# Reading a helical minibinder against a NIPSNAP protein

The target is a NIPSNAP protein from Bacteroidota, or possibly one domain of it. The binder is a 94-residue helical minibinder. Structures and outcomes alike are computed: a structure prediction model's own confidence in the interface stands in for the effect of each sequence change, and nothing here is measured.

Target sequence: MKNIKKGIIEIRTYHLKENSGKLFHKIINEKSIPMHKRWNICVLAYGNSITDQDSYFLVRHYQNIEEKKISQDSFYGSDEWKLGPRESIISFIENSIDIVIPFNKEIKTILINLNIK

Starting binder sequence: SRREAIKQFLVELIRSVGAGNEEIVRELRKAAKSGDPKDLYMVILQIIIEALQSRPRRREKISEEEQEYIKEIFEMESDELIELIAEALKKMAQ

Computed backbone of the complex, before any changes:
Amino acid sequence: MKNIKKGIIEIRTYHLKENSGKLFHKIINEKSIPMHKRWNICVLAYGNSITDQDSYFLVRHYQNIEEKKISQDSFYGSDEWKLGPRESIISFIENSIDIVIPFNKEIKTILINLNIK
Amino acid sequence: SRREAIKQFLVELIRSVGAGNEEIVRELRKAAKSGDPKDLYMVILQIIIEALQSRPRRREKISEEEQEYIKEIFEMESDELIELIAEALKKMAQ
Repeated sequence: MKNIKKGIIEIRTYHLKENSGKLFHKIINEKSIPMHKRWNICVLAYGNSITDQDSYFLVRHYQNIEEKKISQDSFYGSDEWKLGPRESIISFIENSIDIVIPFNKEIKTILINLNIK
Repeated sequence: SRREAIKQFLVELIRSVGAGNEEIVRELRKAAKSGDPKDLYMVILQIIIEALQSRPRRREKISEEEQEYIKEIFEMESDELIELIAEALKKMAQ
């Protein structure tokens, strides 16, 4: 986990309801991130945009596209998600956009540093 | 050419973000001059994230073509990317 050398990075971005960014971050940090850890999903970075607190990003690492599909189908299809944080999280999201980029060692380092902010 | 298409894509991203965030364009110029790959990748990633979050018409998907351009940008050797960024910034001045 800590020594990621290959794979892909998914960058998911959200536009949130006006003035909800702080509460959304609290929910992600307290409920979603711990669930990602329980499911052994590698989150490289997450947080509000520097220039817009109602914009948000979630950056995850996967071995490849197939693992991403299997992992997300399992995670978001789970009772833990559906009966837990799902409603509280999706209620704030007005839209989302996902991109996938190849893993790059320098990007990993940069993303970890952004998360510390 | 493919390189020209990627360059035009970068121009559009930088313009979109630069309209609302002049500091990030200044950071991009600084990173391009320094030649440090870590600085360059960091600023480019931030520009891409901000551009995607600020799309004026609510498109829920990035196109397959746009995703391929982003992939190619991050696969590029740092020297080539520095040149491409410099060309994009010059093209913006026109």

The starting design has no settled position on the target. The model does not place it reliably, so its contacts cannot be read residue by residue. It serves as the first parent sequence, and a mutant replaces it only when predicted to be better.

## Isoleucine in place of Leu52

Leu52 lies on binder helix 3. With the parent sequence unplaced, its partners are unknown. The substitution exchanges one greasy side chain for another of equal size.

It is predicted to be neutral, and the parent sequence stays. The mutant is not reliably placed either, which fits so mild a change.

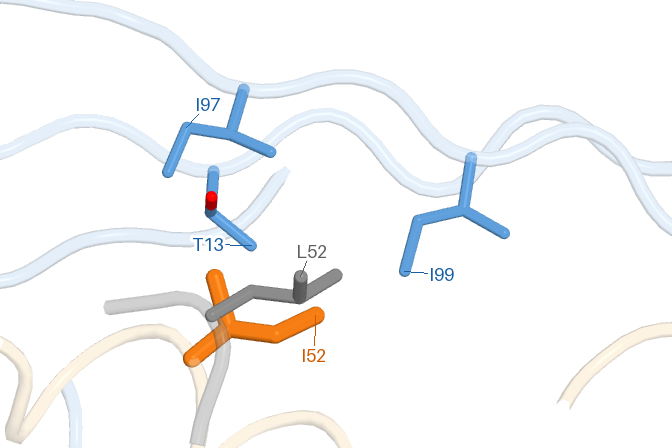
Binder Leu52 (gray) and its isoleucine replacement (orange), with target Thr13, Ile97 and Ile99 in blue. These views use one predicted model apiece and draw its polar contacts as dashes; only those that persist from model to model count as bonds in the text.

## Glutamine in place of Glu50, tyrosine in place of Phe74, phenylalanine in place of Glu75

Glu50 is on helix 3; Phe74 and Glu75 are neighbors on helix 4. None has a dependable target contact in the parent sequence. The mutant removes two negative charges and adds a hydroxyl to the ring at 74.

Computed binding goes down, so the mutant is dropped. No contacts emerge to explain it, and the three substitutions cannot be separated.

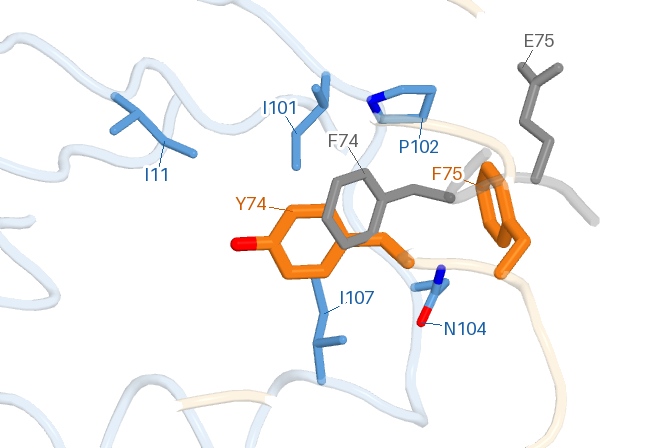
Tyrosine at binder position 74 and phenylalanine at 75, near target Ile11, Ile101, Pro102, Asn104 and Ile107.

## Phenylalanine in place of Gln67

Gln67, on helix 4, is polar and flexible, with no partner that can be named yet. Phenylalanine makes the position bulky, aromatic and unable to hydrogen-bond through its side chain.

The substitution is predicted to be deleterious, and the parent sequence remains. Losing a polar group may matter, but the unsettled placement offers no direct evidence.

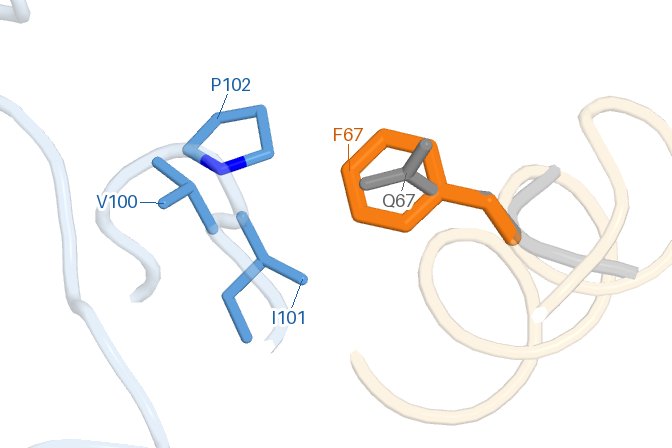
Phenylalanine at binder position 67, with the old binder laid onto the new pose, near target Val100, Ile101 and Pro102.

## Histidine in place of Leu45

Leu45 is a greasy residue on helix 3, again without a readable contact. Histidine is more polar and may carry charge.

This mutant is predicted to destabilize the complex and is not kept. A likely reason is that the position prefers a greasy side chain, though the model shows no firm interface to confirm it.

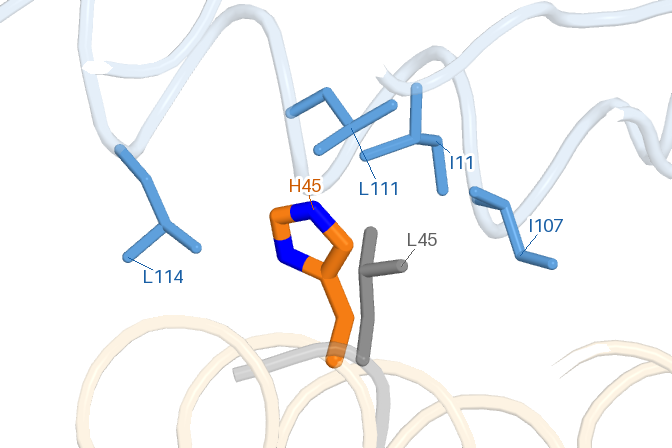
Histidine at binder position 45, near target Ile11, Ile107, Leu111 and Leu114.

## Tyrosine in place of Gln53, tyrosine in place of Arg59, asparagine in place of Phe74

Gln53 sits on helix 3, Arg59 in the loop after it, and Phe74 on helix 4. Their roles at the interface are undefined. The mutant gains two aromatic rings and loses one.

Computed binding goes down; the parent sequence stands. Asparagine cannot replace the greasy surface of phenylalanine, but whether that drives the result is unresolved.

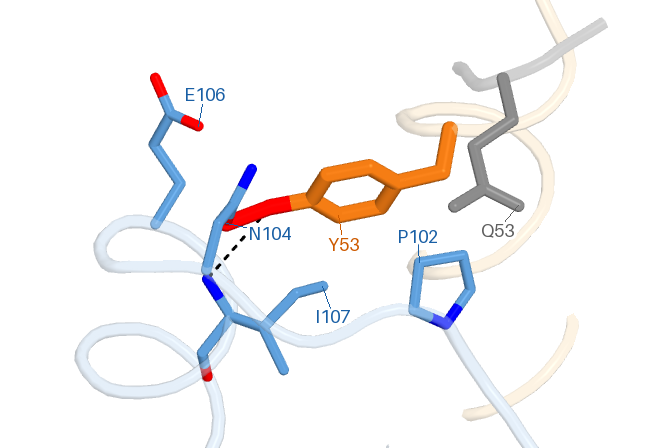
Tyrosine at binder position 53, with the old binder laid onto the new pose, near target Pro102, Asn104, Glu106 and Ile107.

## Valine in place of Ile49, lysine in place of Arg58, alanine in place of Ile62

Ile49 and Arg58 are on helix 3, and Ile62 is in the following loop. None has an assignable target contact. Two greasy side chains shrink, while position 58 keeps its positive charge.

The mutant is predicted to be deleterious and is set aside. Lost greasy surface is a plausible cause, but no contact or single substitution proves it.

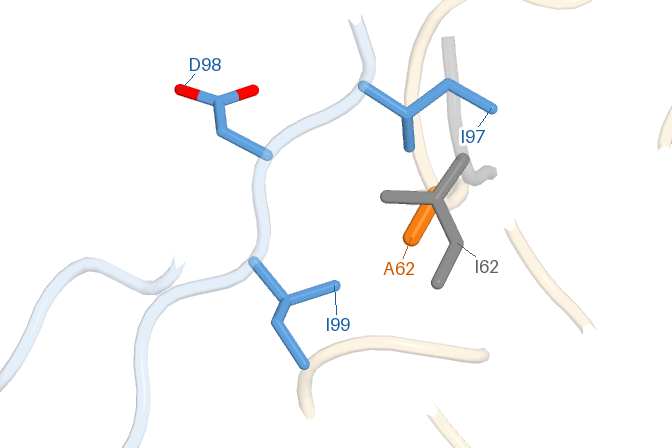
Alanine at binder position 62, near target Ile97, Asp98 and Ile99.

## Aspartate in place of Glu50, glycine in place of Gln53, arginine in place of Phe74

Position 50 keeps its negative charge on a shorter side chain, 53 loses its side chain, and 74 changes from aromatic to positively charged. The first two are on helix 3, the last on helix 4, all without established partners.

Again the complex is predicted to be destabilized, and the parent sequence is retained. Glycine tends to loosen helices, which may contribute, but the model isolates no cause.

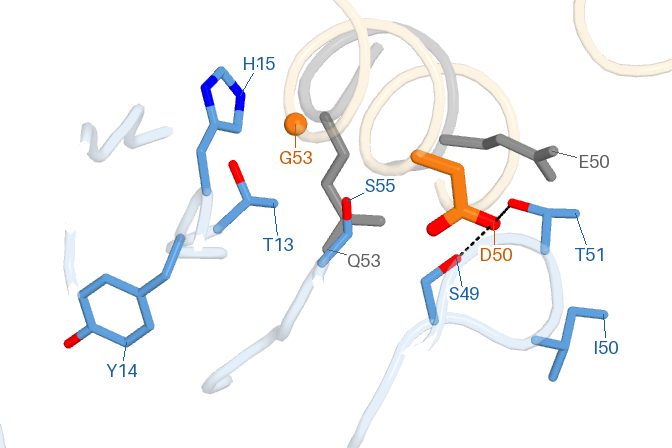
Aspartate at binder position 50 and glycine at 53, near target Thr13, Tyr14, His15, Ser49, Ile50, Thr51 and Ser55.

## Glycine in place of Arg59

Arg59 is in the loop between helices 3 and 4, with no reliable target contact. Glycine removes its long, charged side chain.

The substitution is predicted to be neutral, and the parent sequence is unchanged. The simplest inference is that this side chain contributes little.

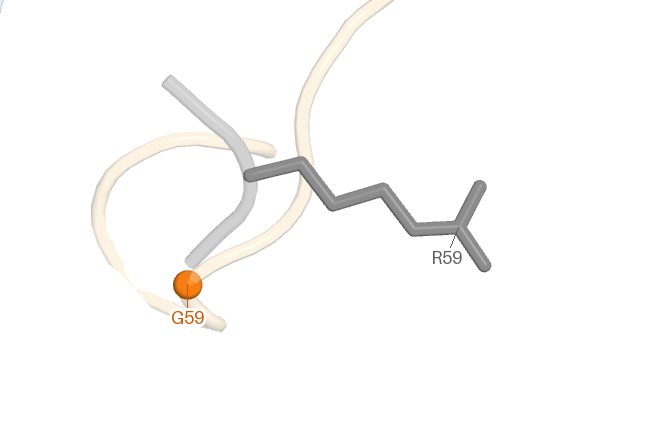
Glycine at binder position 59, with the old binder laid onto the new pose and no target residue close enough to be drawn.

## Glycine in place of Met42, methionine in place of Leu52, methionine in place of Lys71

Met42 and Leu52 are on helix 3, Lys71 on helix 4. In the parent sequence all three still lack a defined partner. The most striking chemical change is at 71, where a charge gives way to a greasy side chain.

The mutant is predicted to be strongly beneficial and becomes the new parent sequence. The model now settles on a placement: Met71 rests against target Val100, Ile101 and Pro102, Met52 meets Ile97, and Gly42 only grazes Ile110. Removing a charge beside this greasy strand probably helps, but the three substitutions share the credit.

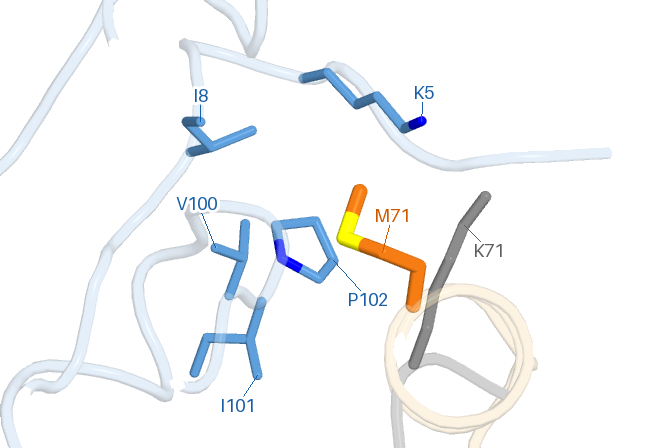
Methionine at binder position 71, near target Lys5, Ile8, Val100, Ile101 and Pro102.

## Proline in place of Leu45, glutamate in place of Gln53

Both residues are on helix 3. In the parent sequence Leu45 lies against target Ile11, and Gln53 against His15.

The mutant is predicted to be neutral and is not carried forward. Pro45 now meets Ile110 and Glu53 meets Ile97, while binder Lys38 gains contact with Glu106. New contacts may offset the lost ones; the pair does not show what either substitution does alone.

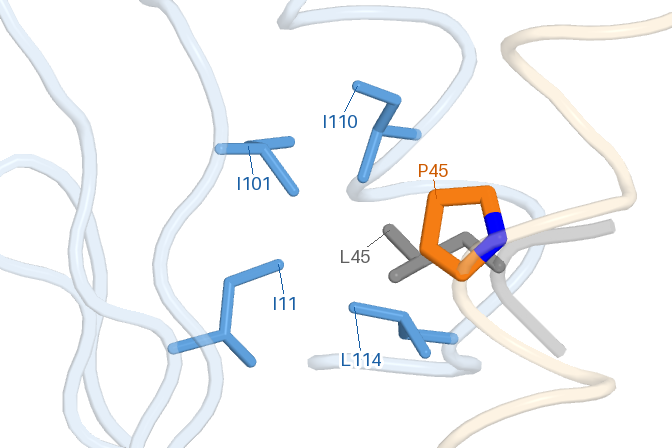
Proline at binder position 45, near target Ile11, Ile101, Ile110 and Leu114.

## Alanine in place of Pro56

Pro56 is near the end of helix 3 and makes no lasting target contact in the parent sequence. Alanine is small and uncharged.

Computed binding goes up strongly, and this mutant is the new parent sequence. The binder shifts. Ala56 touches Ile97, and its backbone hydrogen-bonds to Asn95. Ile49 trades Leu114 for Ile11, while Met52 gains Ile11 and Thr13. Alanine suits a helix better than proline does, a likely source of the gain.

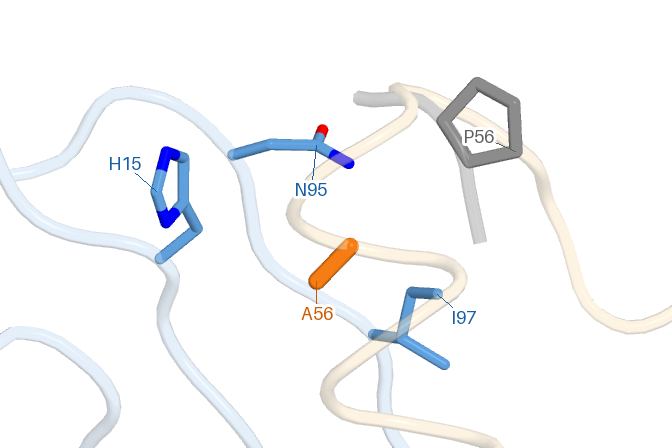
Alanine at binder position 56, with the old binder laid onto the new pose, near target His15, Asn95 and Ile97.

## Leucine in place of Ile49, glycine in place of Arg59

Ile49, on helix 3, sits against target Ile11. Arg59, in the loop, makes only a glancing contact with Asn95.

The mutant is predicted to be beneficial and becomes the parent sequence. Leu49 reaches both Ile11 and Leu114, while Gly59 still just brushes Asn95. Elsewhere, Gln53 gains a hydrogen bond to Thr51, Arg55 gains contact with Ile97, and Met52 gives up Ile11, Thr13 and Ile97. The broader greasy contact at 49 is a reasonable explanation, but the pair is not separated here.

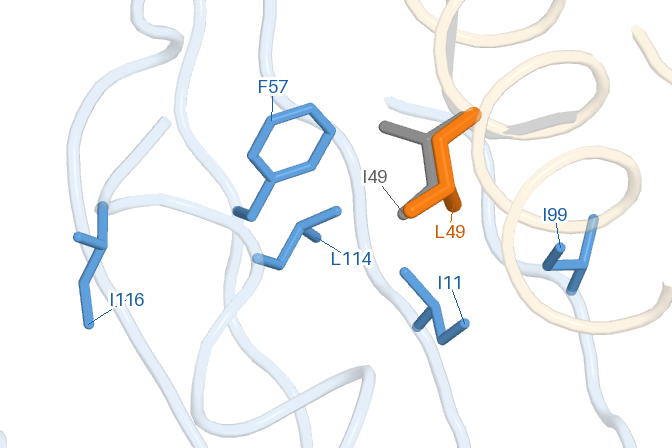
Leucine at binder position 49, near target Ile11, Phe57, Ile99, Leu114 and Ile116.

## Serine in place of Met52, leucine in place of Ala56, valine in place of Ile70

In the parent sequence Met52 lies on target Ile99. Ala56 touches Ile97 and hydrogen-bonds to Asn95 through its backbone. Ile70, on helix 4, skims Ile99, Val100 and Ile101.

Computed binding goes down, and the parent sequence holds. Leu56 spreads over Thr13, His15, Asn95, Ser96 and Ile97, but its backbone bond is gone. Ser52 meets Ile97, and Val70 keeps the same light contacts. Gln53 loses Thr51 and Ser55. The larger side chain at 56 may disturb the fit, though serine at 52 could also be responsible.

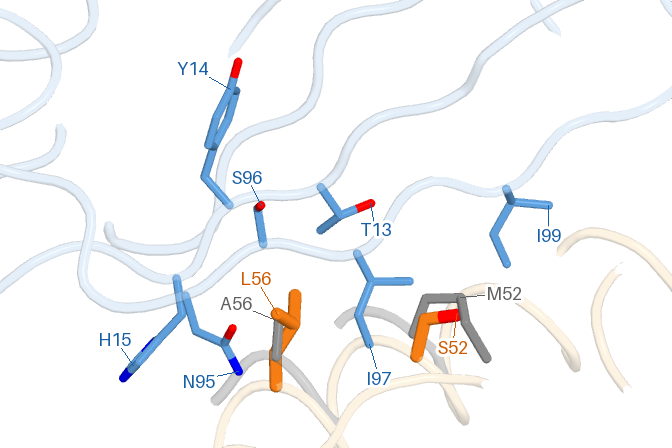
Serine at binder position 52 and leucine at 56, near target Thr13, Tyr14, His15, Asn95, Ser96, Ile97 and Ile99.

## Isoleucine in place of Ser54, lysine in place of Arg57, asparagine in place of Gln67

Ser54 has no steady target contact. Arg57 lies on His15 and forms a salt bridge with Asp52. On helix 4, Gln67 touches Ile99 and Val100, and its side chain hydrogen-bonds to Val100's backbone.

The mutant is predicted to be neutral, so the parent sequence continues. Lys57 keeps His15 but loses the salt bridge. Asn67 keeps the hydrogen bond and Ile99, and Ile54 remains without a steady partner. Preserved polarity at 67 may help, but offsetting effects remain possible.

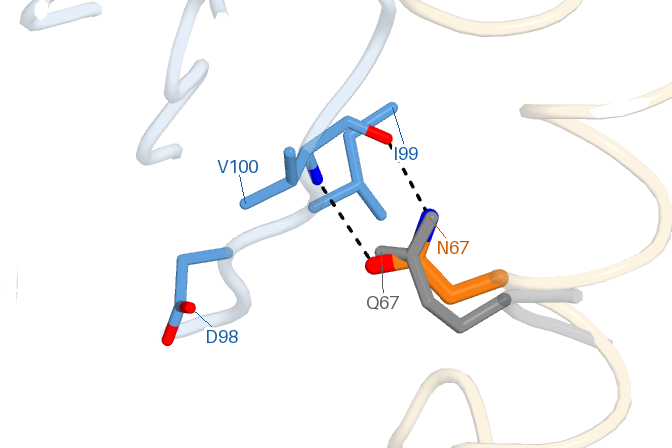
Asparagine at binder position 67, near target Asp98, Ile99 and Val100.

## Methionine in place of Gln53

Gln53 hydrogen-bonds to target Ser49 and Thr51 and rests on Ser55. Methionine is similar in length but greasy.

This substitution is predicted to be neutral, and the parent sequence is kept. Met53 loses both hydrogen bonds, holds Ser55 and adds Phe57. Greasy contact plausibly compensates for the lost polar ones.

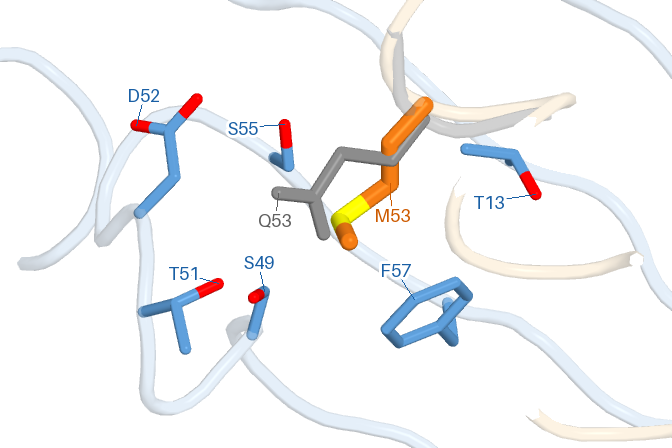
Methionine at binder position 53, near target Thr13, Ser49, Thr51, Asp52, Ser55 and Phe57.

## Leucine in place of Tyr41, arginine in place of Glu60

Tyr41, on helix 3, lightly touches target Glu106 and Ile110. Glu60, in the loop, has a slight contact with Ile97.

Predicted binding is unchanged, and the mutant is not adopted. Leu41 retains only the light touch on Ile110, and Arg60 still just meets Ile97. Such marginal contacts probably leave little to lose, even with a charge reversal at 60.

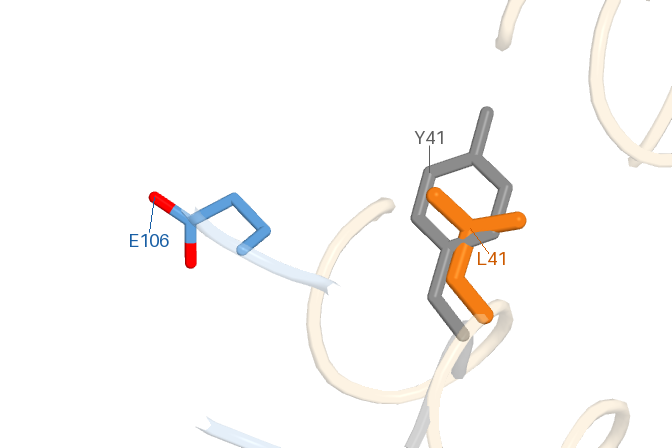
Leucine at binder position 41, near target Glu106.

## Alanine in place of Glu75

Glu75, on helix 4, rests against target Pro102. Alanine removes its charge and most of its reach.

The substitution is predicted to be neutral; the parent sequence stays. Ala75 keeps only a faint contact with Pro102, suggesting that the glutamate side chain is dispensable.

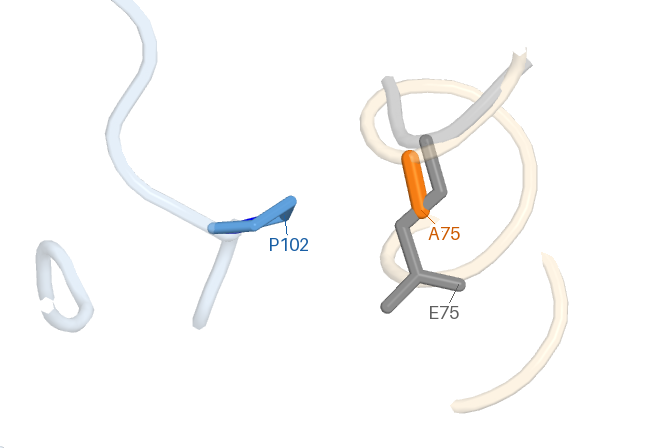
Alanine at binder position 75, near target Pro102.

## Tyrosine in place of Lys38, histidine in place of Arg55, glutamate in place of Ala56

All three residues are on helix 3. Lys38 skims target Glu106 and Ile110, Arg55 lies on Ile97, and Ala56 touches Ile97 while its backbone bonds to Asn95.

The mutant is predicted to be strongly deleterious and is rejected. Yet Tyr38 gains Thr109, Ile110 and a hydrogen bond to Asn113. Glu56 keeps the Asn95 bond and adds hydrogen bonds to Ser55 and the backbones of Tyr14 and His15. His55 barely reaches Ile97, and Gln53 loses Thr51 and Ser55. The longer contact list does not explain the fall, and no single substitution can be blamed.

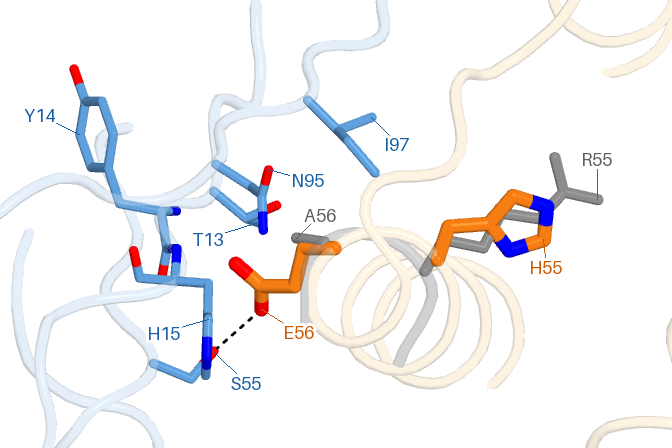
Histidine at binder position 55 and glutamate at 56, near target Thr13, Tyr14, His15, Ser55, Asn95 and Ile97.

## The overall best design

The best-predicted design is the parent sequence that includes leucine at 49 and glycine at 59. It also carries Gly42, Met52, Ala56 and Met71, and is predicted to be far better than the start.

Final binder sequence: SRREAIKQFLVELIRSVGAGNEEIVRELRKAAKSGDPKDLYGVILQIILEAMQSRARRGEKISEEEQEYIMEIFEMESDELIELIAEALKKMAQ

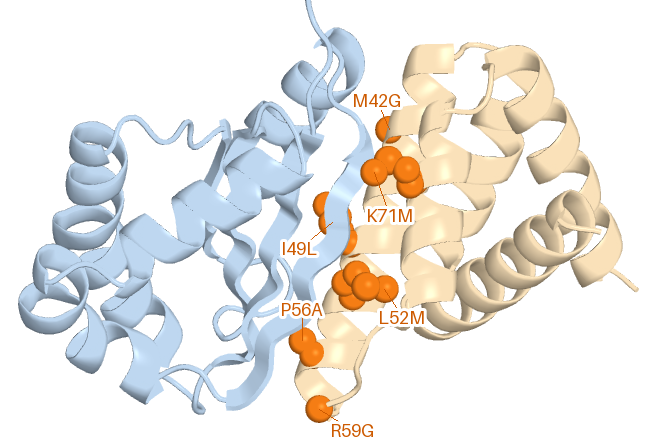
The whole final complex, with the target pale blue, the binder pale orange and the side chains that differ from the start shown as orange spheres.

## What this target wants from a binder

The predictions favor two helices that cover the target's greasy surface and meet its polar edge. On helix 3, position 49 favors leucine against Ile11 and Leu114. Position 45 looks better greasy than as histidine, although proline is tolerated alongside another change. Position 52 suits methionine against Ile99; serine appears only in a weaker combination.

Position 56 favors small alanine over proline. Leucine and glutamate there both accompany losses, so bulk is best avoided, with some doubt. Position 53 accepts either glutamine's hydrogen bonds or methionine's greasy contact. Arg55 and Arg57 lie on Ile97 and His15, but the salt bridge from 57 to Asp52 is not clearly essential.

On helix 4, position 71 favors methionine against Val100, Ile101 and Pro102, while Phe74 covers Ile101, Pro102 and Ile107. Every replacement tried at 74 belongs to a weaker combination, so keeping phenylalanine is prudent, not proven. Position 67 favors a polar side chain that can bond to Val100's backbone; phenylalanine there is predicted to hurt. Positions 59 and 75 tolerate trimming.

The broader lesson is to match greasy surface with greasy side chains, keep polar groups where they have partners, and avoid counting contacts as proof of better binding.